A helical minibinder for ribosomal protein bL21

The target is bL21, a protein of the bacterial large ribosomal subunit, here from the Terrabacteria group. Its site spans strands and loops that mix nonpolar side chains with polar and charged ones.

Target sequence: MYAIIATGGKQYKVSEGDVLDVEKLNAAVGDKVTFDQVLAISGDSLKVAGDVAGAKVEATVMDQGRGKKVVVYHFKPKTGYHKKNGHRQAYTRVKIDSIVG

Starting binder sequence: SEEDEMDDEILKILLKALDILKKRLAKNIAAGASDATIAYIKKNIKTVEKAIENVRERIAARAAAEDESD

Predicted starting complex, target first:
């Protein structure tokens, strides 16, 4: 089972137990957070927007990232996308605890 | 690349969701559903279309960056 969520203007495919980096959230490490912008959930069938209006993805904050330069060598040495803000990437690392819907 | 594969997967799922919603809209119009019901389905279609647009823009931006680097 997986869900497509939207947060920070980006879309993510998540399953329970996944660890991923999302656009920075205002939360402390160890906090529970809820993603309520769910676009689709695939379980027995694909449930789409409307069907998932009450759906939520619950996660726990694992880390708050700041000023790391690691992204330069992982995704590309070239910064050919929109060129913004001195190559810093603010992110929040979360673990997906459950998909409710 | 790993990013390309993930974005391709997300796009595929969103396109399938969009197809389902468009078929649902057509069915509800044919069944004479209320204006509110039809508007709600149209709103959900727009939400999914915006998400598809965002993913496609990300893919295009990454492809342009790779071209610059050849």
């Amino acid at each position: 089972m997986y869900a497509i969520i939207a947060t920070g203007g980006k879309q993510y495919k998540v399953s329970e137990g996944d660890v991923l980096d999302v656009e920075k959230l205002n939360a402390a490490v160890g906090d529970k957070v809820t993603f309520d912008q769910v676009l689709a959930i695939s379980g027995d069938s694909l449930k789409v927007a409307g069907d998932v209006a009450g759906a939520k993805v619950e996660a726990t904050v694992m880390d708050q990232g700041r000023g790391k330069k690691v992204v330069v060598y992982h995704f590309k040495p070239k910064t050919g996308y929109h060129k913004k803000n001195g190559h810093r990437q603010a992110y929040t690392r979360v673990k997906i605890d459950s998909i409710v819907g | 690349s790993e990013e390309d594969e993930m974005d391709d997967e997300i796009l595929k799922i969103l396109l399938k969701a969009l197809d389902i919603l468009k078929k649902r809209l057509a069915k509800n119009i044919a069944a004479g559903a209320s204006d509110a019901t039809i508007a709600y389905i149209k709103k959900n279609i727009k939400t999914v279309e915006k998400a598809i647009e965002n993913v496609r823009e990300r893919i295009a931006a990454r492809a342009a960056a790779e071209d610059e680097s050849d």

The binder has 70 residues in two helices. Helix 1 runs from target Tyr2, Ile4 and Gln11 to Lys13 toward target Leu39, Leu46, Val48 and Asp51, while helix 2 meets target Gln11, Ala49 and Gly50. All structures and binding outcomes here are computed, and none has been measured. Each round applies one or two swaps to the running best, initially the starting design, and is judged against it.

Round 1. N54T and V55Y alter helix 2, where Asn54 grazes target Gly9 and Gln11 and binder Val55 rests against that glutamine. Predicted binding is weaker, and both swaps are dropped. Thr54 keeps the marginal contacts, while Tyr55 retains the packing and adds a hydrogen bond to the target Gln11 backbone. The ring may be too bulky, though either swap could be responsible.

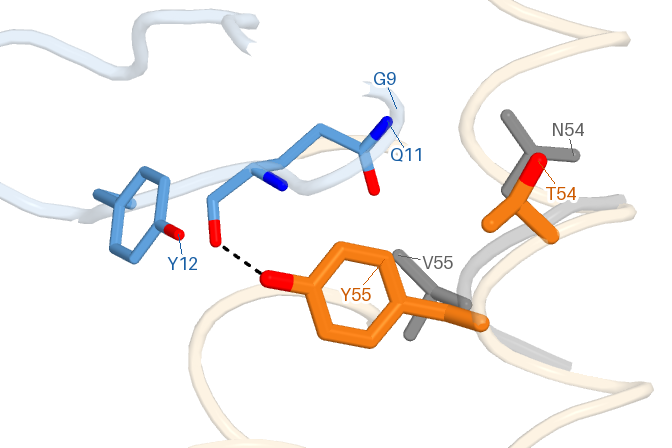
V55Y and N54T, with old side chains in gray, new ones in orange, and target Gly9, Gln11 and Tyr12 in blue. Only one of the repeated predictions is pictured each time, with dashes for its possible hydrogen bonds; the discussion ignores those that don't recur across predictions.

Round 2. In helix 2, D35K replaces an aspartate with no lasting target contact, and V55T replaces the valine against target Gln11. Predicted binding is essentially unchanged, so neither is kept. Lys35 stays free, Thr55 hydrogen-bonds to target Gln11, and binder Arg58 settles against the like-charged target Lys10. The bond and the repulsion may offset each other.

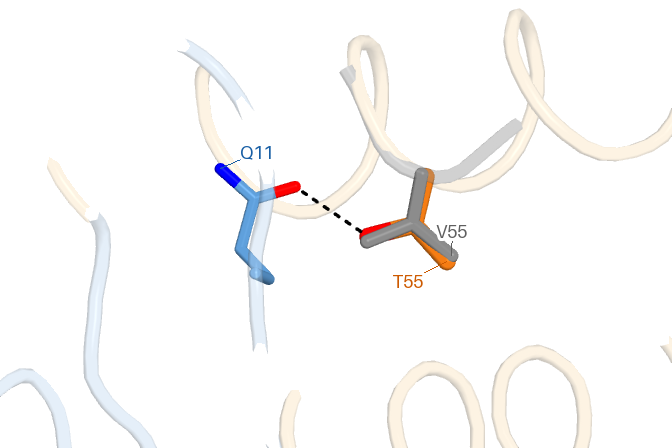
V55T beside target Gln11, with the old binder overlaid on the new pose.

Round 3. K16E and A17R change helix 1 residues that lie against target Leu46 and Val48, respectively. The variant is a poorer predicted binder and is set aside. It cannot be placed reliably on the target, so its contacts are unknown. Plausibly, a long, charged arginine suits this nonpolar patch badly.

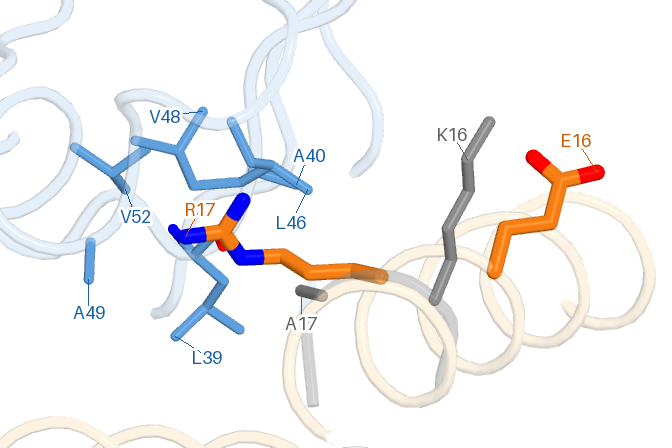
A17R and K16E with target Leu39, Leu46, Val48 and neighbors.

Round 4. R58M and R62G remove two helix 2 arginines, of which the first brushes target Lys10 and Gln11 and the second has no steady partner. Predicted binding stays about level, and the running best stands. Met58 only skims target Lys10 and Gly62 remains unengaged, suggesting that neither arginine contributes much in this design.

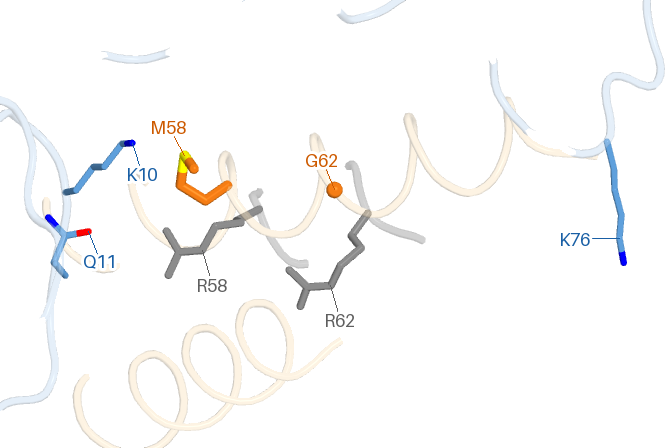
R58M and R62G with target Lys10, Gln11 and Lys76.

Round 5. I10V trims a helix 1 residue seated on target Ile4, Gln11, Tyr12 and Lys13, while K50R changes a helix 2 residue outside the interface. Predicted binding is improved, and both swaps enter the running best. Val10 keeps these partners except Gln11, and Arg50 finds none. Binder Met6 now meets target Tyr12, and binder Arg58 meets target Lys10. The smaller valine may let the helices settle closer, but its effect is not isolated.

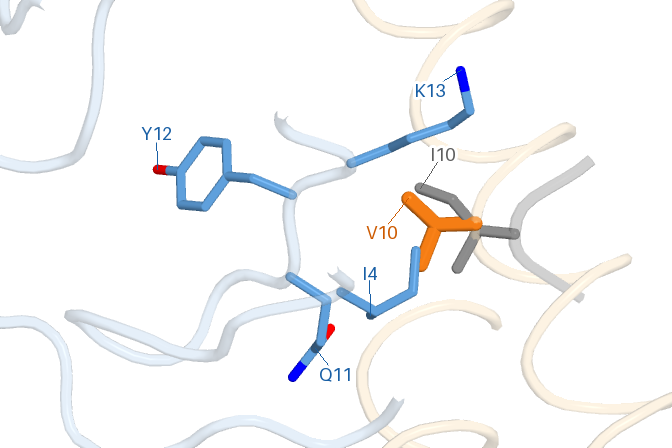
I10V among target Ile4, Gln11, Tyr12 and Lys13.

Round 6. D8R reverses the charge of a helix 1 residue that has no persistent contact with the target. The swap is predicted to stabilize the complex and is carried forward. Arg8 has no such contact either, so the contacts offer no explanation. It may ease repulsion within the binder's acidic N-terminal stretch.

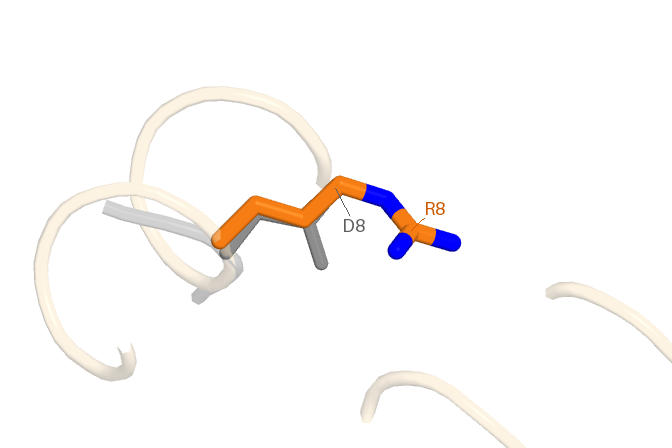
D8R, with no target residue near enough to be drawn.

Round 7. L14G and R24Q replace two helix 1 residues: Leu14, which leans on target Leu39, and Arg24, which forms a salt bridge with target Asp51. Predicted binding is reduced, and the pair is discarded. Gly14 loses the packing, and Gln24 only grazes target Val48, Ala49 and Asp51. Binder Glu9 and Val10 also release target Lys13 and Ile4, respectively, although some packing appears elsewhere. Lost nonpolar contact, lost charge pairing and glycine's tendency to loosen helices could all contribute.

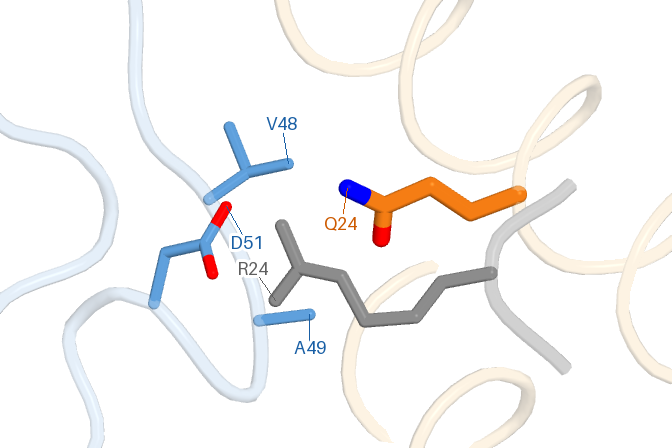
R24Q near target Val48, Ala49 and Asp51.

Round 8. In helix 1, E9D shortens the glutamate that lies along target Lys13 in a salt bridge, and A17F enlarges the alanine against target Val48. Predicted binding is far weaker, so neither is retained. Asp9 scarcely reaches the lysine, while Phe17 contacts target Leu39, Ala40, Leu46 and Val48. The ring may wedge into a space too tight for it, and the broken salt bridge may add to the cost.

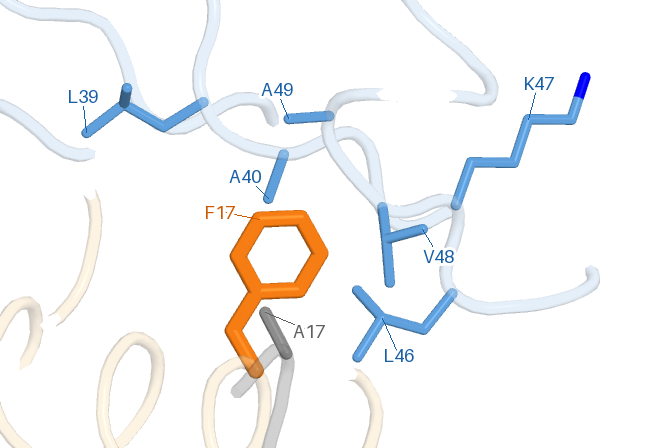
A17F with target Leu39, Ala40 and Leu46 to Ala49.

Round 9. L21K puts a charge in place of the helix 1 leucine resting on target Val48. By the model, this variant is less likely to bind, and Leu21 stays. Lys21 lies against target Val48 and Ala49 and hydrogen-bonds to the latter's backbone, while binder Leu14 gains target Ile4. These additions probably fail to repay the cost of drawing a charged group partly out of water.

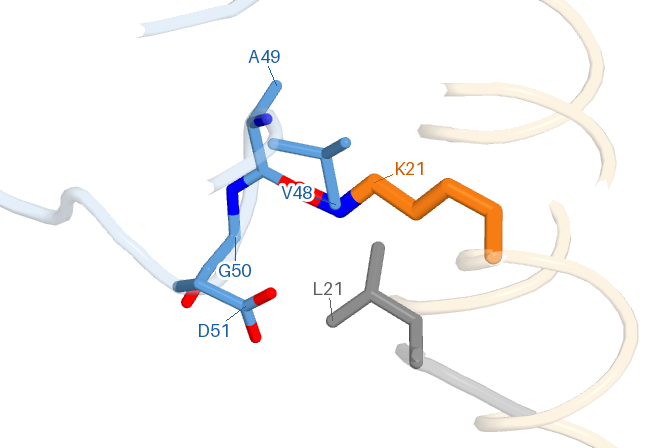
L21K beside target Val48, Ala49, Gly50 and Asp51.

Round 10. K42R and R58H both fall in helix 2, where Lys42 is unengaged and Arg58 lies against target Lys10 and hydrogen-bonds to target Gln11. Predicted binding is much the same, and the swaps are not adopted. Arg42 remains free. His58 keeps the lysine contact and bonds instead to the backbone of target Gly9, apparently an even trade.

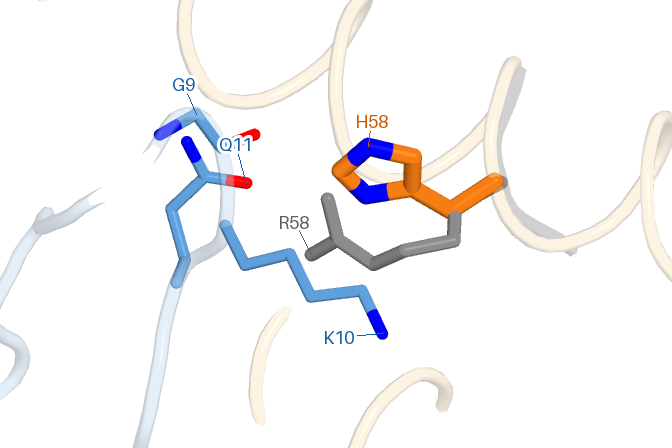
R58H with target Gly9, Lys10 and Gln11, the old binder superimposed on the new pose.

Round 11. V48I lengthens the binder's own Val48, a helix 2 residue that just reaches target Ala49. There is no appreciable change in predicted binding, so the valine remains. Ile48 rests more fully on that alanine, but the added nonpolar contact is probably too small to matter.

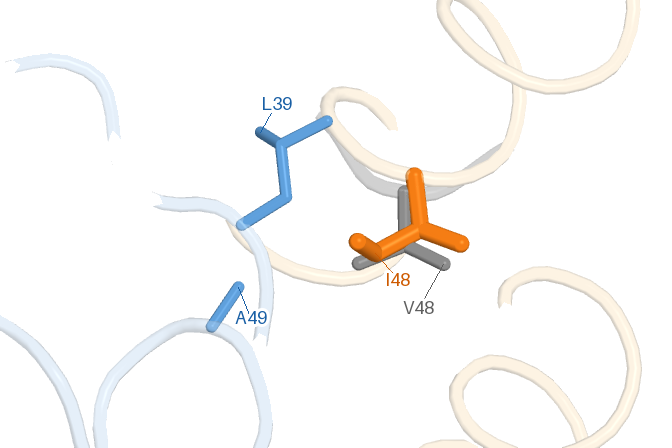
Binder swap V48I near target Leu39 and Ala49.

Round 12. R8D and V10I restore two starting residues in helix 1, where Arg8 has no steady partner and Val10 sits on target Ile4, Tyr12 and Lys13. The reversal is predicted to destabilize the complex and is rejected. Asp8 is unengaged and Ile10 regains target Gln11, but binder Met6 and Arg58 lose their packing against target Tyr12 and Lys10. This mirrors round 5 and fits a closer seating with valine, although losing Arg8 could alone explain the outcome.

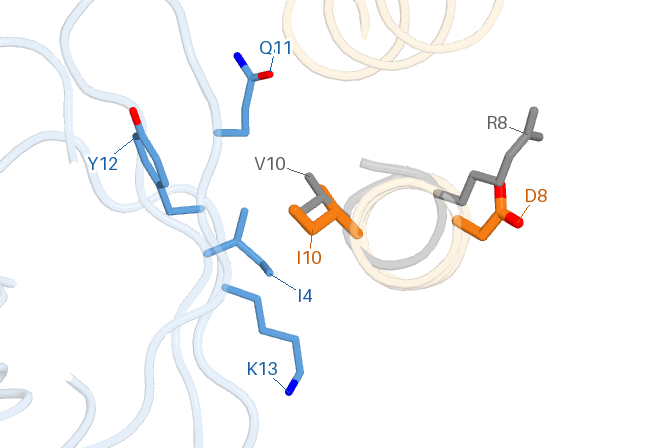
V10I and R8D with target Ile4, Gln11, Tyr12 and Lys13.

Round 13. In helix 2, R58N replaces the arginine contacting target Lys10 and Gln11, and D67A replaces an aspartate outside the interface. Predicted binding is stronger, making this the running best. Asn58 hydrogen-bonds to the target Gly9 backbone, and Ala67 stays free. Binder Asn54 gains bonds to target Gly9 and Gln11, though binder Glu9 loses its salt bridge and binder Ala51 its packing. A short, neutral amide may favor this bonding network beside target Lys10, but D67A could share the credit.

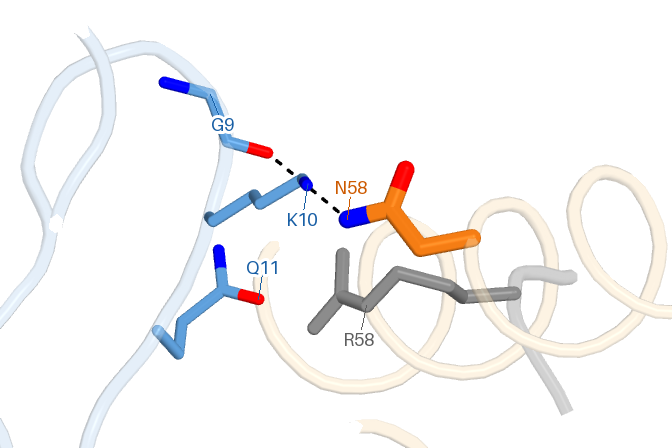
R58N alongside target Gly9, Lys10 and Gln11.

Round 14. A17M extends the helix 1 alanine facing target Val48, and E68L changes a helix 2 glutamate with no lasting contact. The result is a poorer predicted binder and is not kept. Met17 spreads over target Leu39, Ala40, Leu46 and Val48, while Leu68 finds no partner. Binder Ile13 gains target Leu46, but binder Leu14 leaves target Leu39 and binder Asn58 loses its backbone bond. Even a flexible side chain at position 17 may push the binder out of place.

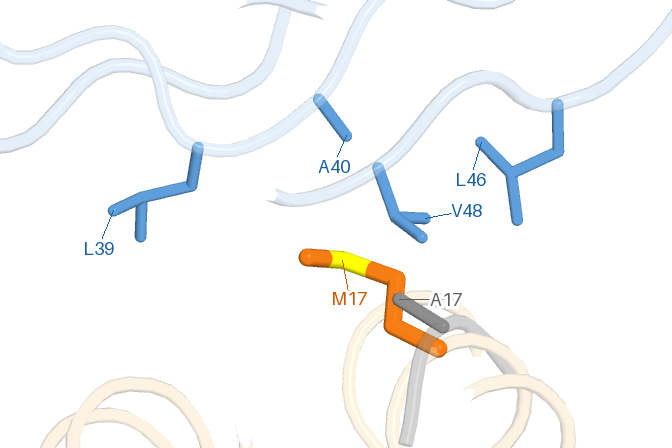
A17M among target Leu39, Ala40, Leu46 and Val48.

Round 15. K16M replaces a helix 1 lysine that now only skims target Leu46, and D70Q alters the unengaged terminal residue. The model rates this design more likely to bind, and both swaps are retained. Met16 settles against the leucine, while Gln70 stays free. A nonpolar side chain meeting a nonpolar partner is the likely gain, though the swaps are not tested separately.

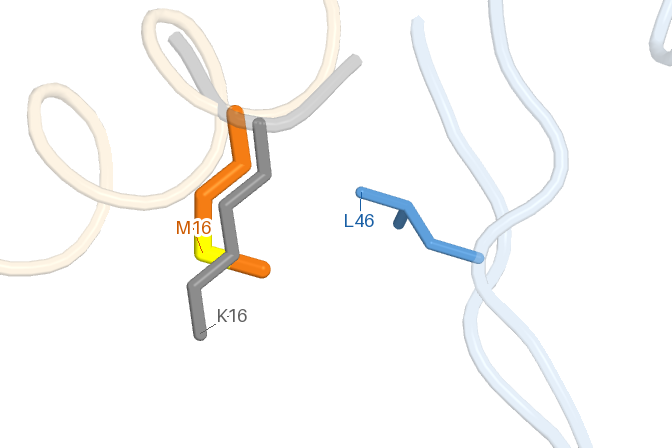
K16M next to target Leu46.

Round 16. A17N puts an amide at the helix 1 alanine that contacts target Val48. Predicted binding is reduced, and the alanine stays. Asn17 keeps that contact and hydrogen-bonds to the backbones of target Leu39 and Ala49, but binder Ile20 parts from target Leu46. Together with the arginine, phenylalanine and methionine variants, this single swap suggests that position 17 has little room, whatever the chemistry.

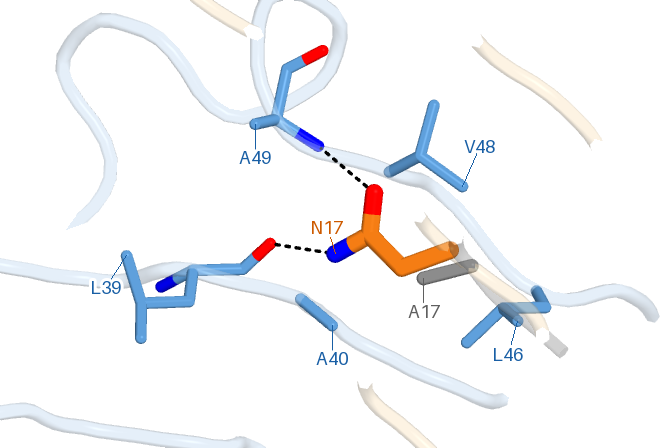
A17N with target Leu39, Ala40, Leu46, Val48 and Ala49.

Round 17. D7Y and V10R alter helix 1, where Asp7 brushes target Gln11 and Val10 now nestles among target Ile4, Gln11, Tyr12 and Lys13. The variant is a far poorer predicted binder and is dropped. No dependable bound structure emerges. Arginine may overfill the valine's seat and repel target Lys13, although a cost from Tyr7 cannot be excluded.

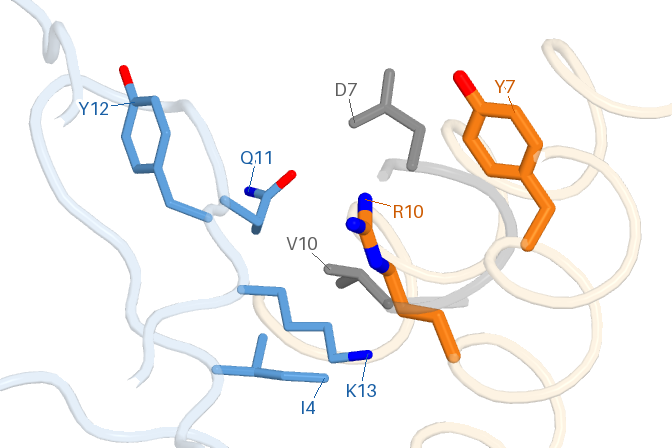
V10R and D7Y with target Ile4, Gln11, Tyr12 and Lys13.

Round 18. M6R exchanges the helix 1 methionine lying across target Tyr12 and Lys13. The swap is predicted to destabilize the complex, so Met6 remains. Arg6 keeps only a glancing contact with the tyrosine. Methionine probably suits the aromatic ring and the lysine's hydrocarbon stem, whereas arginine would bring like charges together.

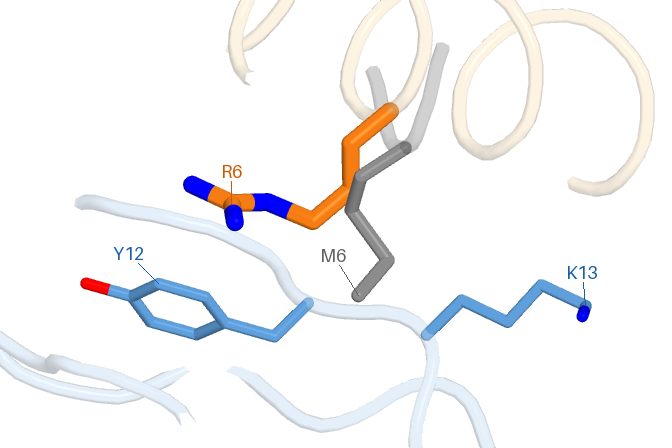
M6R beside target Tyr12 and Lys13.

Round 19. In helix 2, N54Q lengthens the asparagine that hydrogen-bonds to target Gln11 and the target Gly9 backbone, and I59V trims a residue outside the interface. Predicted binding is improved, and both swaps join the running best. Gln54 lies against the same two residues without those bonds, Val59 stays free, and binder Glu9 loses its packing against target Lys13. The contacts do not clearly explain the gain.

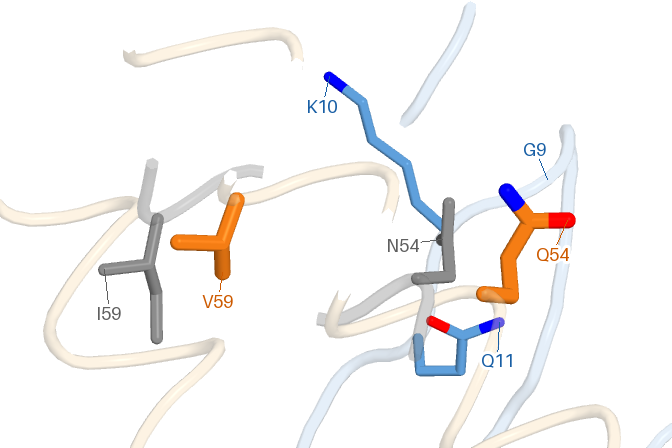
N54Q and I59V with target Gly9, Lys10 and Gln11.

The design from round 19 is the best overall, carrying D8R, I10V, K16M, K50R, N54Q, R58N, I59V, D67A and D70Q. Its predicted binding is far stronger than that of the starting design, and its interface is modelled with confidence.

Final binder sequence: SEEDEMDREVLKILLMALDILKKRLAKNIAAGASDATIAYIKKNIKTVERAIEQVRENVAARAAAEAESQ

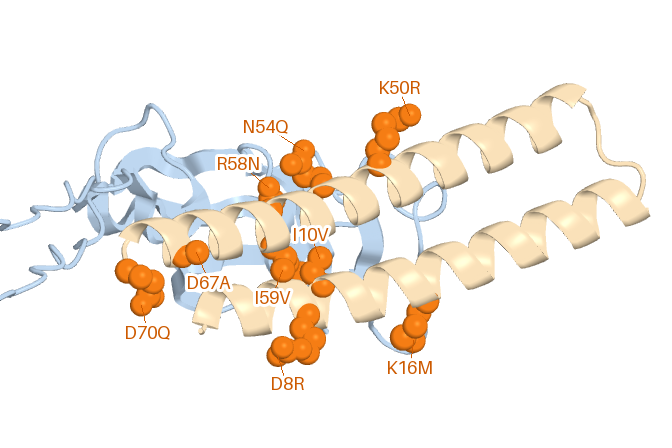
The final complex, with the target in pale blue, the binder in pale orange, and side chains that differ from the start as orange spheres.

The predictions favor a mostly nonpolar helix 1 face with closely matched side-chain sizes. Binder Met6, Val10 and Ile13 cover the target strands at Tyr2, Ile4 and Gln11 to Lys13. Binder Leu14, Met16, Ala17, Ile20 and Leu21 cover target Leu39, Leu46 and Val48, with position 17 best kept small. Salt bridges flank this face, joining binder Glu9 to target Lys13 and binder Arg24 to target Asp51. On helix 2, Tyr40 and Asn44 meet target Gly50 and Ala49, and the favored design presents neutral amides at 54 and 58 and valine at 55 toward target Gly9 and Gln11. Outside the interface, arginine is preferred to aspartate at binder position 8.

The predictions argue against enlarging binder Ala17 and against positive charge at binder positions 6 and 21. Paired swaps also caution, less directly, against arginine at 10, glycine at 14, tyrosine at 55 and shortening either salt-bridging residue. Extra contacts or hydrogen bonds do not by themselves improve predicted binding, which appears to depend more on whether a side chain's size and polarity suit its patch of the target.